User: The target is a bacterial winged helix-turn-helix transcriptional regulator.

Target sequence: MATKRGNTRAVSAGGKRAKRVAERATSDSGSYETRLEAAKQASLGQLLFKCSRLFNEQALRLASQRWGVPVRMAHTTLFPHIDLEGTRLTTLADRVGVSKQAVGQLVDDLVDFDLVERVPDPSDGRAQLVRFTERGRRGLLEGLEVLEELRGDLGRRLGNEQILRDLLTSLQSLLGALEARAEVTDP

Starting minibinder sequence: GYKERTLQRIAVLRFYLAFATNADDLKTVASFAIMYIELAPGNLSPEDQREAEDLVEELEDILEELEEDDPDVERLARRVHRILVEFMRLVQ

This is the structural model for those sequences.
Amino acid sequence: MATKRGNTRAVSAGGKRAKRVAERATSDSGSYETRLEAAKQASLGQLLFKCSRLFNEQALRLASQRWGVPVRMAHTTLFPHIDLEGTRLTTLADRVGVSKQAVGQLVDDLVDFDLVERVPDPSDGRAQLVRFTERGRRGLLEGLEVLEELRGDLGRRLGNEQILRDLLTSLQSLLGALEARAEVTDP
Amino acid sequence: GYKERTLQRIAVLRFYLAFATNADDLKTVASFAIMYIELAPGNLSPEDQREAEDLVEELEDILEELEEDDPDVERLARRVHRILVEFMRLVQ
Repeated sequence: MATKRGNTRAVSAGGKRAKRVAERATSDSGSYETRLEAAKQASLGQLLFKCSRLFNEQALRLASQRWGVPVRMAHTTLFPHIDLEGTRLTTLADRVGVSKQAVGQLVDDLVDFDLVERVPDPSDGRAQLVRFTERGRRGLLEGLEVLEELRGDLGRRLGNEQILRDLLTSLQSLLGALEARAEVTDP
Repeated sequence: GYKERTLQRIAVLRFYLAFATNADDLKTVASFAIMYIELAPGNLSPEDQREAEDLVEELEDILEELEEDDPDVERLARRVHRILVEFMRLVQ
């Protein structure tokens, strides 16, 4: 018996949505696979994993356009850990959770981009402090503006800003629970 | 430590890879793999550093293939798995 594939070519801009709904409705031959995909779509860990990638990629693309330099995600992991007056390279490595050599290479890129600079530590001339340049400080503000613009755009794509505000509140609660590091969960 | 943290990150990726059934799932694993490998270059020998860079290039090739129409997700997932295993060996 020849079973024709769905008529996806005939379906226009709404075809992806209609195709996905149809696939869920006709999942008899792929029942395990359908259940797996449904479980993944309801999984907190899977959703956090995929949303984090997509959000970060979109944010980084927009920020790199504003900065005019090819910043990668690895570079941005340093930003929250650089103090205004400067941070020792060993302290920065510890805060980020990577080796001093890895942070040094990332810092070298950021120096080339004119976002940070290395200066002698006044308390120990053999040590260096990493701090933002004036351009880097403006870059941080530009990055925050990008994140707020992306948040606003996501609110528009969702069609309801309250959905996004509720999500933020829920994520803040989740973060607090995860940071507590107590037993798995209190009763 | 640094080494244990890196191995834990890769173990998490291998967990998610076990459930990767479509191109978007695999893109997510490969994208994080690139970031984690790039965060680890300083503790490797020069030879191991070059190997790690080759793994990143292979992951980038995989990401490009995943943008094609109807990619071979099973084959690419096996390549990602091999890459994660090879990187874990470099870290140890």

All structures and binding outcomes here are computed rather than measured.

Classify the binder's Y2H/T28D variant as affinity-enhancing, affinity-reducing or neutral.

Expert: Neutral in the prediction, so the starting design stays. Binder D28 replaces threonine's hydrogen bond to target R53 with salt bridges to K50 and R53. Binder H2 gives up tyrosine's contact with target S99 but hydrogen-bonds to the backbone of G97 and V98. These plausible additions bring no net benefit.

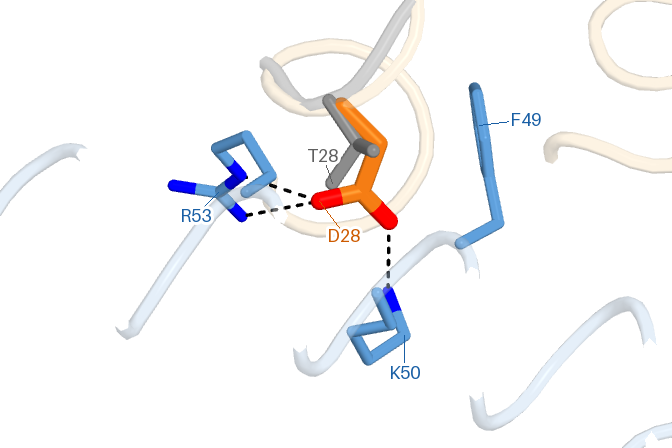
T28D beside target F49, K50 and R53, with the old binder overlaid on the new pose (old side chain gray, new orange, target blue). In every panel, a dashed line is a polar contact in that particular model; the description keeps to bonds found in a majority of the models.

User: Does T28D/P41K improve binding?

Expert: Yes, predicted binding improves, making this the best design so far. Binder D28 again pairs with target K50 and R53, while K41 loses proline's contact with target A102. The pose shifts: binder L39 moves from target A74 to V96, and binder R9 and G42 gain hydrogen bonds to target V96 and Q101, respectively. Aspartate suits the basic patch, but neither change can be credited alone.

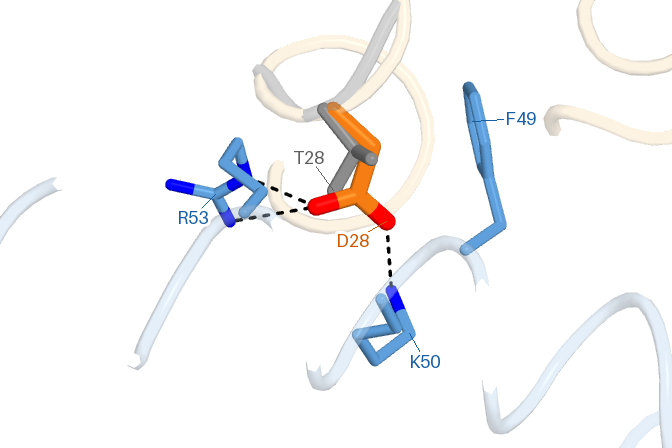
T28D with target F49, K50 and R53, the old binder overlaid on the new pose.

User: Claim: adding S31D/F32V makes a better binder. Agree or disagree?

Expert: Disagree; it is predicted to bind worse. Binder D31 gains a salt bridge to target R53, but puts a negative charge beside E57, which serine hydrogen-bonded. Binder V32 still touches target F49 and R53, though it probably covers them less well than phenylalanine.

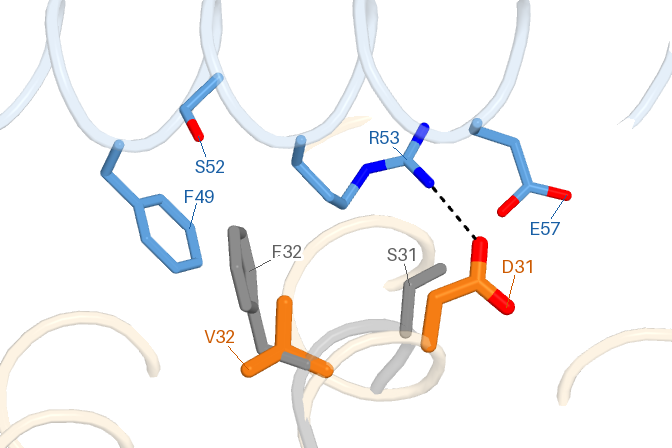
S31D/F32V near target F49, S52, R53 and E57.

User: Would D25Q/P71Y be a gain or a loss?

Expert: A predicted loss. Binder D25 forms salt bridges with target K40 and K50, whereas Q25 only hydrogen-bonds to K40. Binder position 71 makes no lasting contact either way, so the missing charge is the likelier cause.

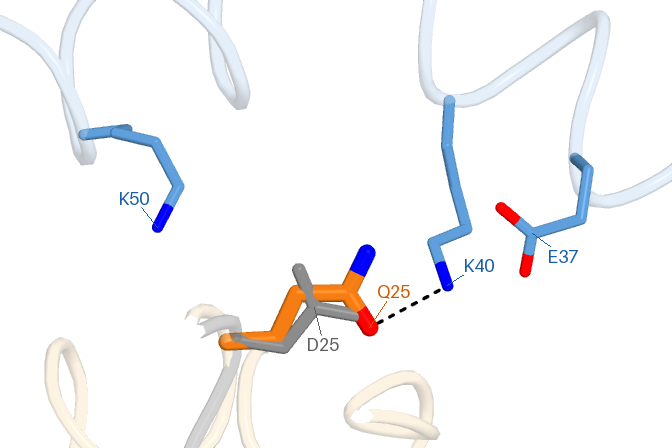
D25Q near target E37, K40 and K50.

User: Give me a call on R5H/E38N: keep, cut or indifferent?

Expert: Cut; predicted binding worsens sharply. Beforehand, binder R5 rests against target G97, and binder E38 pairs with target R72. Asparagine cannot form that salt bridge, but the variant cannot be placed reliably, so its contacts are unknown.

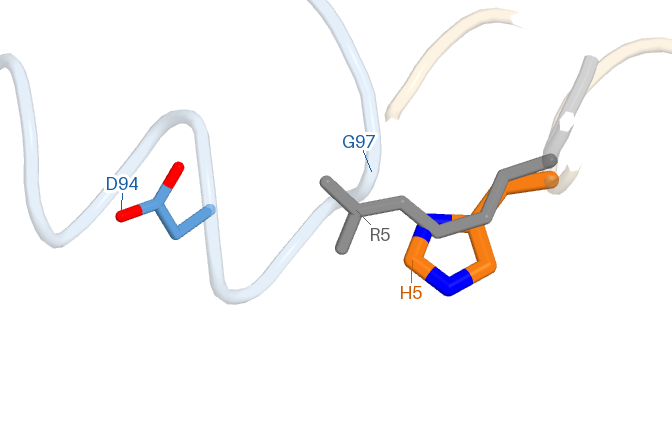
R5H near target D94 and G97.

User: Evaluate T21I/L39M: better binder, worse binder or equivalent?

Expert: Equivalent as modelled, so T28D/P41K remains the best design so far. Binder I21 loses threonine's hydrogen bonds to target E37 and K40. In a shifted pose, binder M39 keeps target V98 but exchanges V96 for A74 and T77. The new packing may offset the lost bonds.

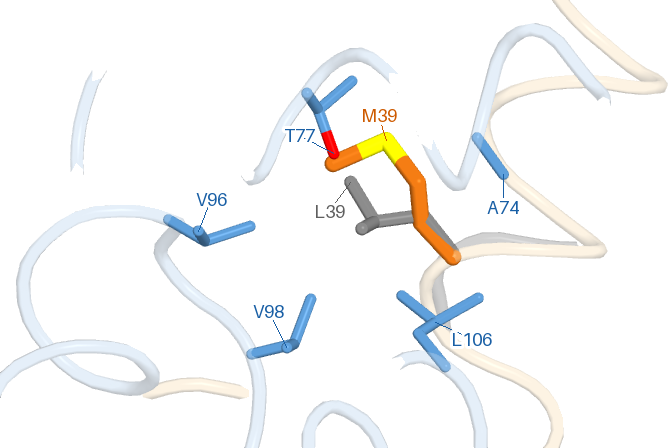
L39M among target A74, T77, V96, V98 and L106.

User: Is D25W/Q49Y affinity-enhancing, affinity-reducing or neutral?

Expert: Strongly affinity-reducing, by prediction. Binder W25 lies against target K40, Q46 and K50 and hydrogen-bonds to E37, but forfeits aspartate's salt bridges. Binder Y49 loses glutamine's hydrogen bond to target Q105. A new salt bridge from binder D24 to target K50 apparently cannot compensate.

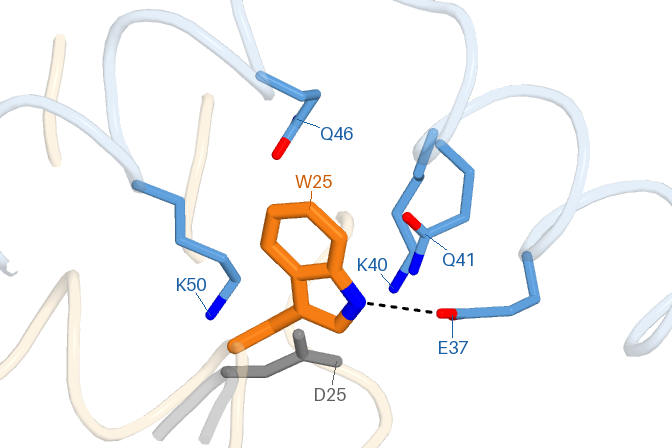
D25W among target E37, K40, Q41, Q46 and K50.

User: Does D28E/E74K improve binding?

Expert: No, it makes predicted binding much worse. Binder E28 keeps the salt bridge to target R53 but loses the one to K50, suggesting that length matters as well as charge. Reversing the charge at binder position 74 also removes a contact with target K16.

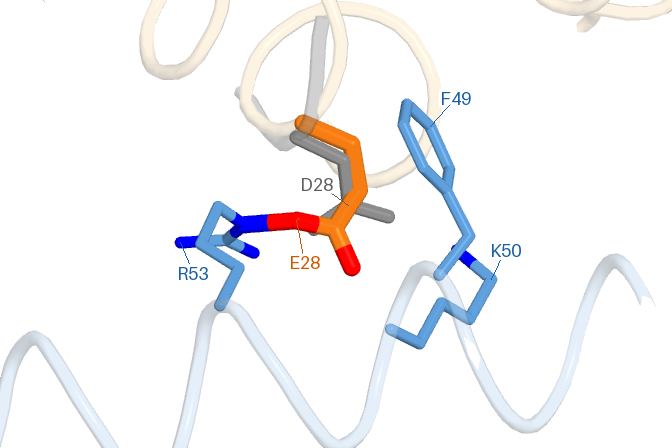
D28E beside target F49, K50 and R53.

User: Claim: D28W/E74R beats the best design so far. Agree or disagree?

Expert: Disagree; it is expected to bind far worse, and no dependable pose emerges. Tryptophan cannot reproduce binder D28's salt bridges to target K50 and R53. Binder E74, which touched target K16, again turns positive, so either change could be responsible.

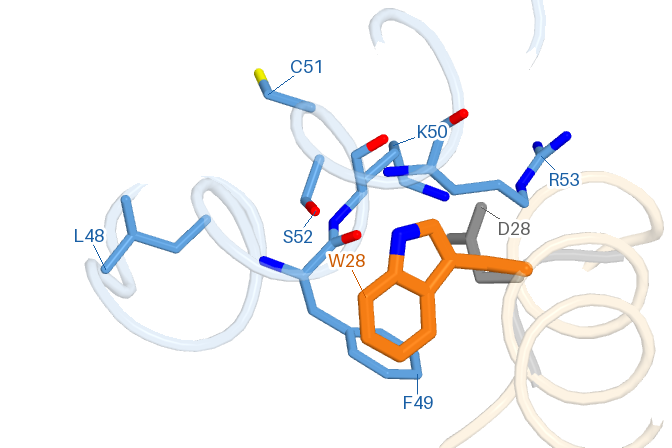
D28W overlaid on the earlier pose, with target residues L48 through R53.

User: Would Y2H/N43A be a gain or a loss?

Expert: A predicted gain, and both changes carry forward. Binder H2 sits against target V98 and S99, as tyrosine did. Binder A43 gives up asparagine's hydrogen bonds to target S99 and only grazes the surface. These contacts do not explain the improvement.

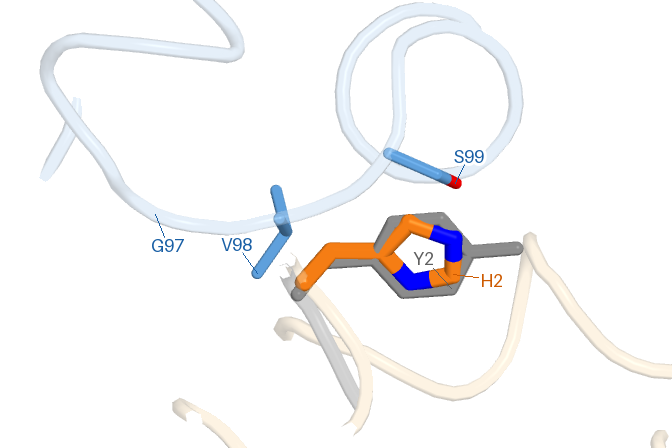
Y2H beside target G97, V98 and S99.

User: Keep, cut or indifferent on Y16R/F19Q?

Expert: Cut; computed binding worsens. Binder Y16 covers target G45, Q46 and F49 and hydrogen-bonds to the G45 backbone; R16 keeps F49 but bonds to Q46 instead. Binder Q19 also bonds to target Q46, while losing phenylalanine's contact with L36. Polar contacts seem a poor substitute for aromatic packing here.

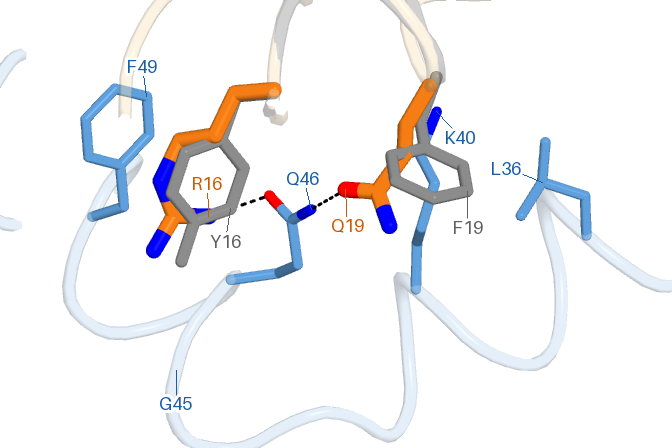
Y16R/F19Q with target L36, K40, G45, Q46 and F49, the old binder overlaid on the new pose.

User: Evaluate F19V/L39R: better, worse or equivalent?

Expert: A far worse binder in the prediction, with no trustworthy placement. Valine may be too short to reach target L36 as binder F19 does. Arginine brings a charge to where binder L39 meets nonpolar target V96 and V98, probably a poor match.

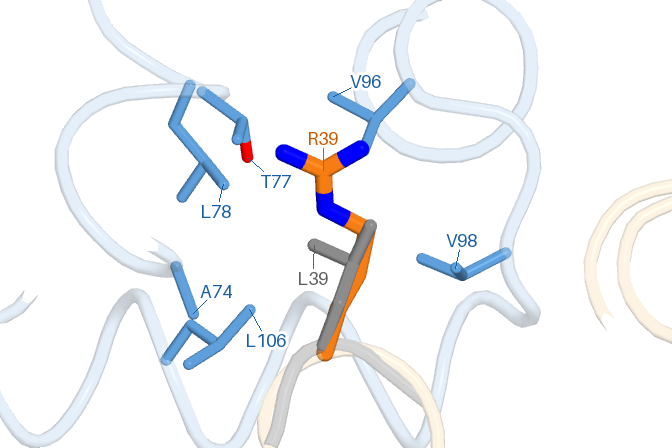
L39R overlaid on the earlier pose, among target A74, T77, L78, V96, V98 and L106.

User: How would you classify the effect of A40N/G42D on affinity?

Expert: Predicted to be strongly affinity-reducing. Binder N40, like alanine, only skims target V98 and A102. Binder D42 settles against target Q105, while hydrogen bonds from binder Q49 to target Q105 and from binder R9 to target G97 disappear. The added bulk may disturb this edge of the interface.

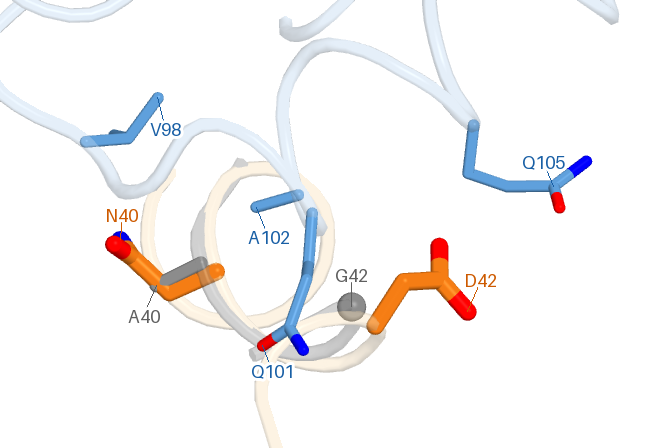
A40N/G42D near target V98, Q101, A102 and Q105.

User: Does R9F/T21L improve binding?

Expert: No, modelled binding is much worse. Binder R9 hydrogen-bonds to the backbone of target V96 and G97, whereas F9 finds no stable contact. Binder L21 trades threonine's hydrogen bonds for packing against target L36 and E37. Since T21I is tolerated alongside L39M, losing arginine looks the likelier cause.

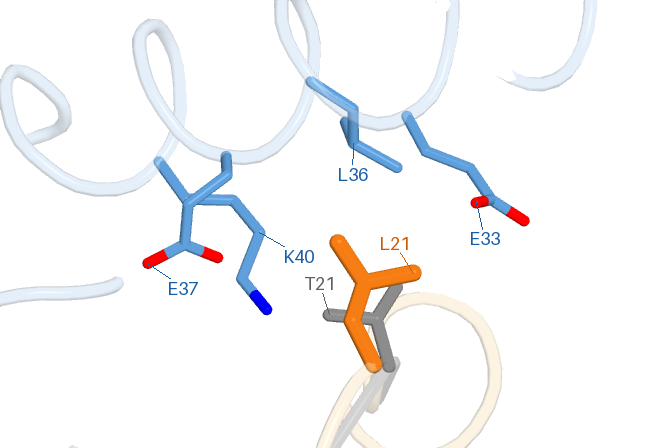
T21L near target E33, L36, E37 and K40.

User: Claim: D24E/A40R binds better than the best design so far. Agree or disagree?

Expert: Disagree; it is predicted to bind far worse. Binder D24 hardly reaches the target, and E24 gains a salt bridge to target R53. However, binder R40 merely brushes target A102, and binder R5 and R9 lose their hydrogen bonds to the target backbone at D94, V96 and G97. Those losses may outweigh the new pairing.

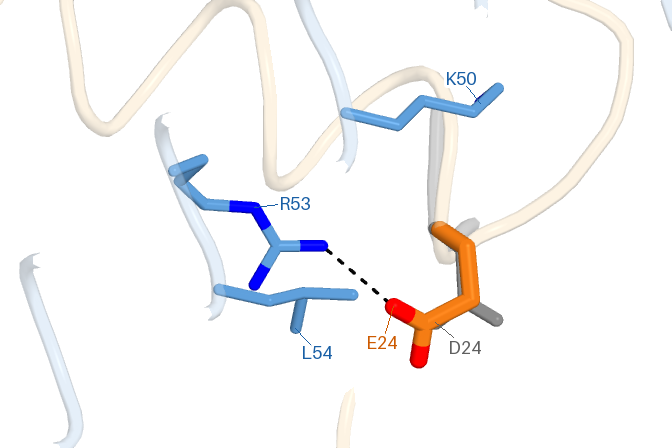
D24E near target K50, R53 and L54.

User: Would K27Y/E38P be a gain or a loss?

Expert: A large predicted loss, with the pose left uncertain. Binder K27 has only a glancing contact with target R53, but binder E38 forms a salt bridge with target R72. Proline removes that charge and may also distort the binder's second helix.

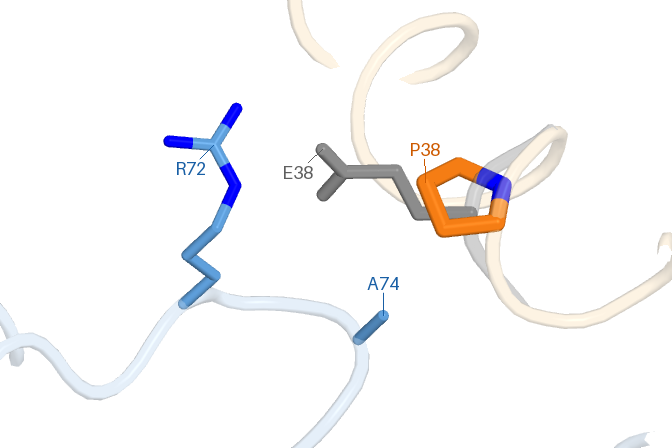
E38P overlaid on the earlier pose, beside target R72 and A74.

User: Give me a call on T21I/S31D: keep, cut or indifferent?

Expert: Cut; predicted binding falls steeply, and the variant has no reliable pose. Isoleucine cannot make binder T21's hydrogen bonds to target E37 and K40, and aspartate may repel target E57, the partner of binder S31. Both designs containing S31D fare worse, though neither isolates it.

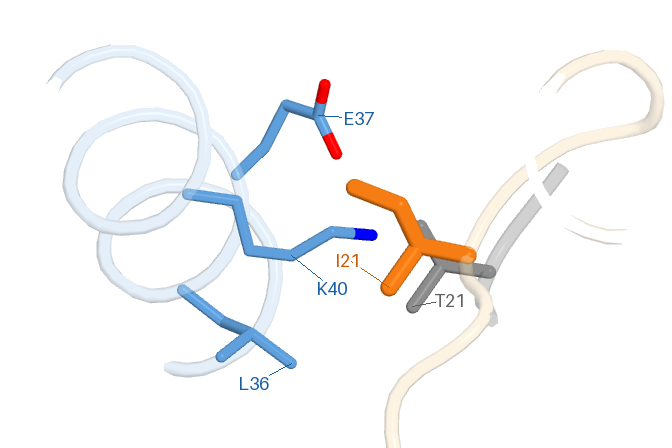
T21I overlaid on the earlier pose, near target L36, E37 and K40.

User: Which design is best overall, and what does this target want from a binder?

Expert: The best carries Y2H/T28D/P41K/N43A. It is predicted to bind far better than the start, with a confidently modelled interface.

Final sequence: GHKERTLQRIAVLRFYLAFATNADDLKDVASFAIMYIELAKGALSPEDQREAEDLVEELEDILEELEEDDPDVERLARRVHRILVEFMRLVQ

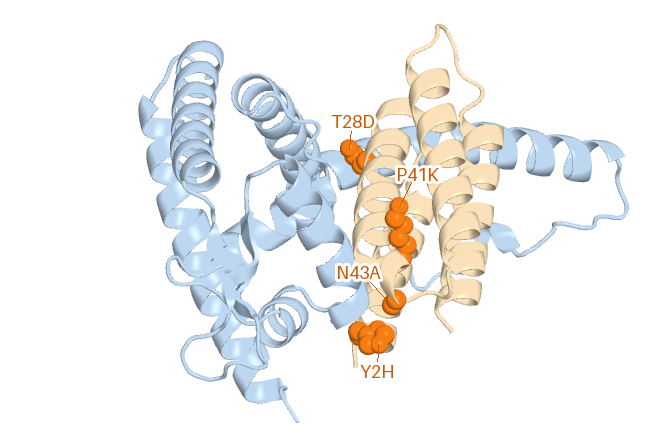
The final complex, with the target pale blue, the binder pale orange and the changed side chains as orange spheres.

The predictions favor a nonpolar and aromatic center, with binder L13, Y16, V29 and F32 around target F49. Further hydrophobic contacts flank it: binder F19 on target L36, binder M35 on target M73, A74 and T77, and leucine or perhaps methionine at binder position 39 against target V98.

They also favor acids facing the target's basic residues: binder D25 for target K40 and K50, binder D28 for target K50 and R53, and binder E38 and E60 for target R72. Binder R5 and R9 supply hydrogen bonds to the target backbone at D94, V96 and G97, while neutral, polar S31 and Q49 on the binder suit target E57 and Q105.

Because changes come in pairs, the cautions are inferences. The predictions argue against replacing binder D25, D28 or E38, removing the aromatic rings at 16, 19 and 32, placing an acid at 31 or a positive charge at 39 or 74, and enlarging the small residues at 40 and 42.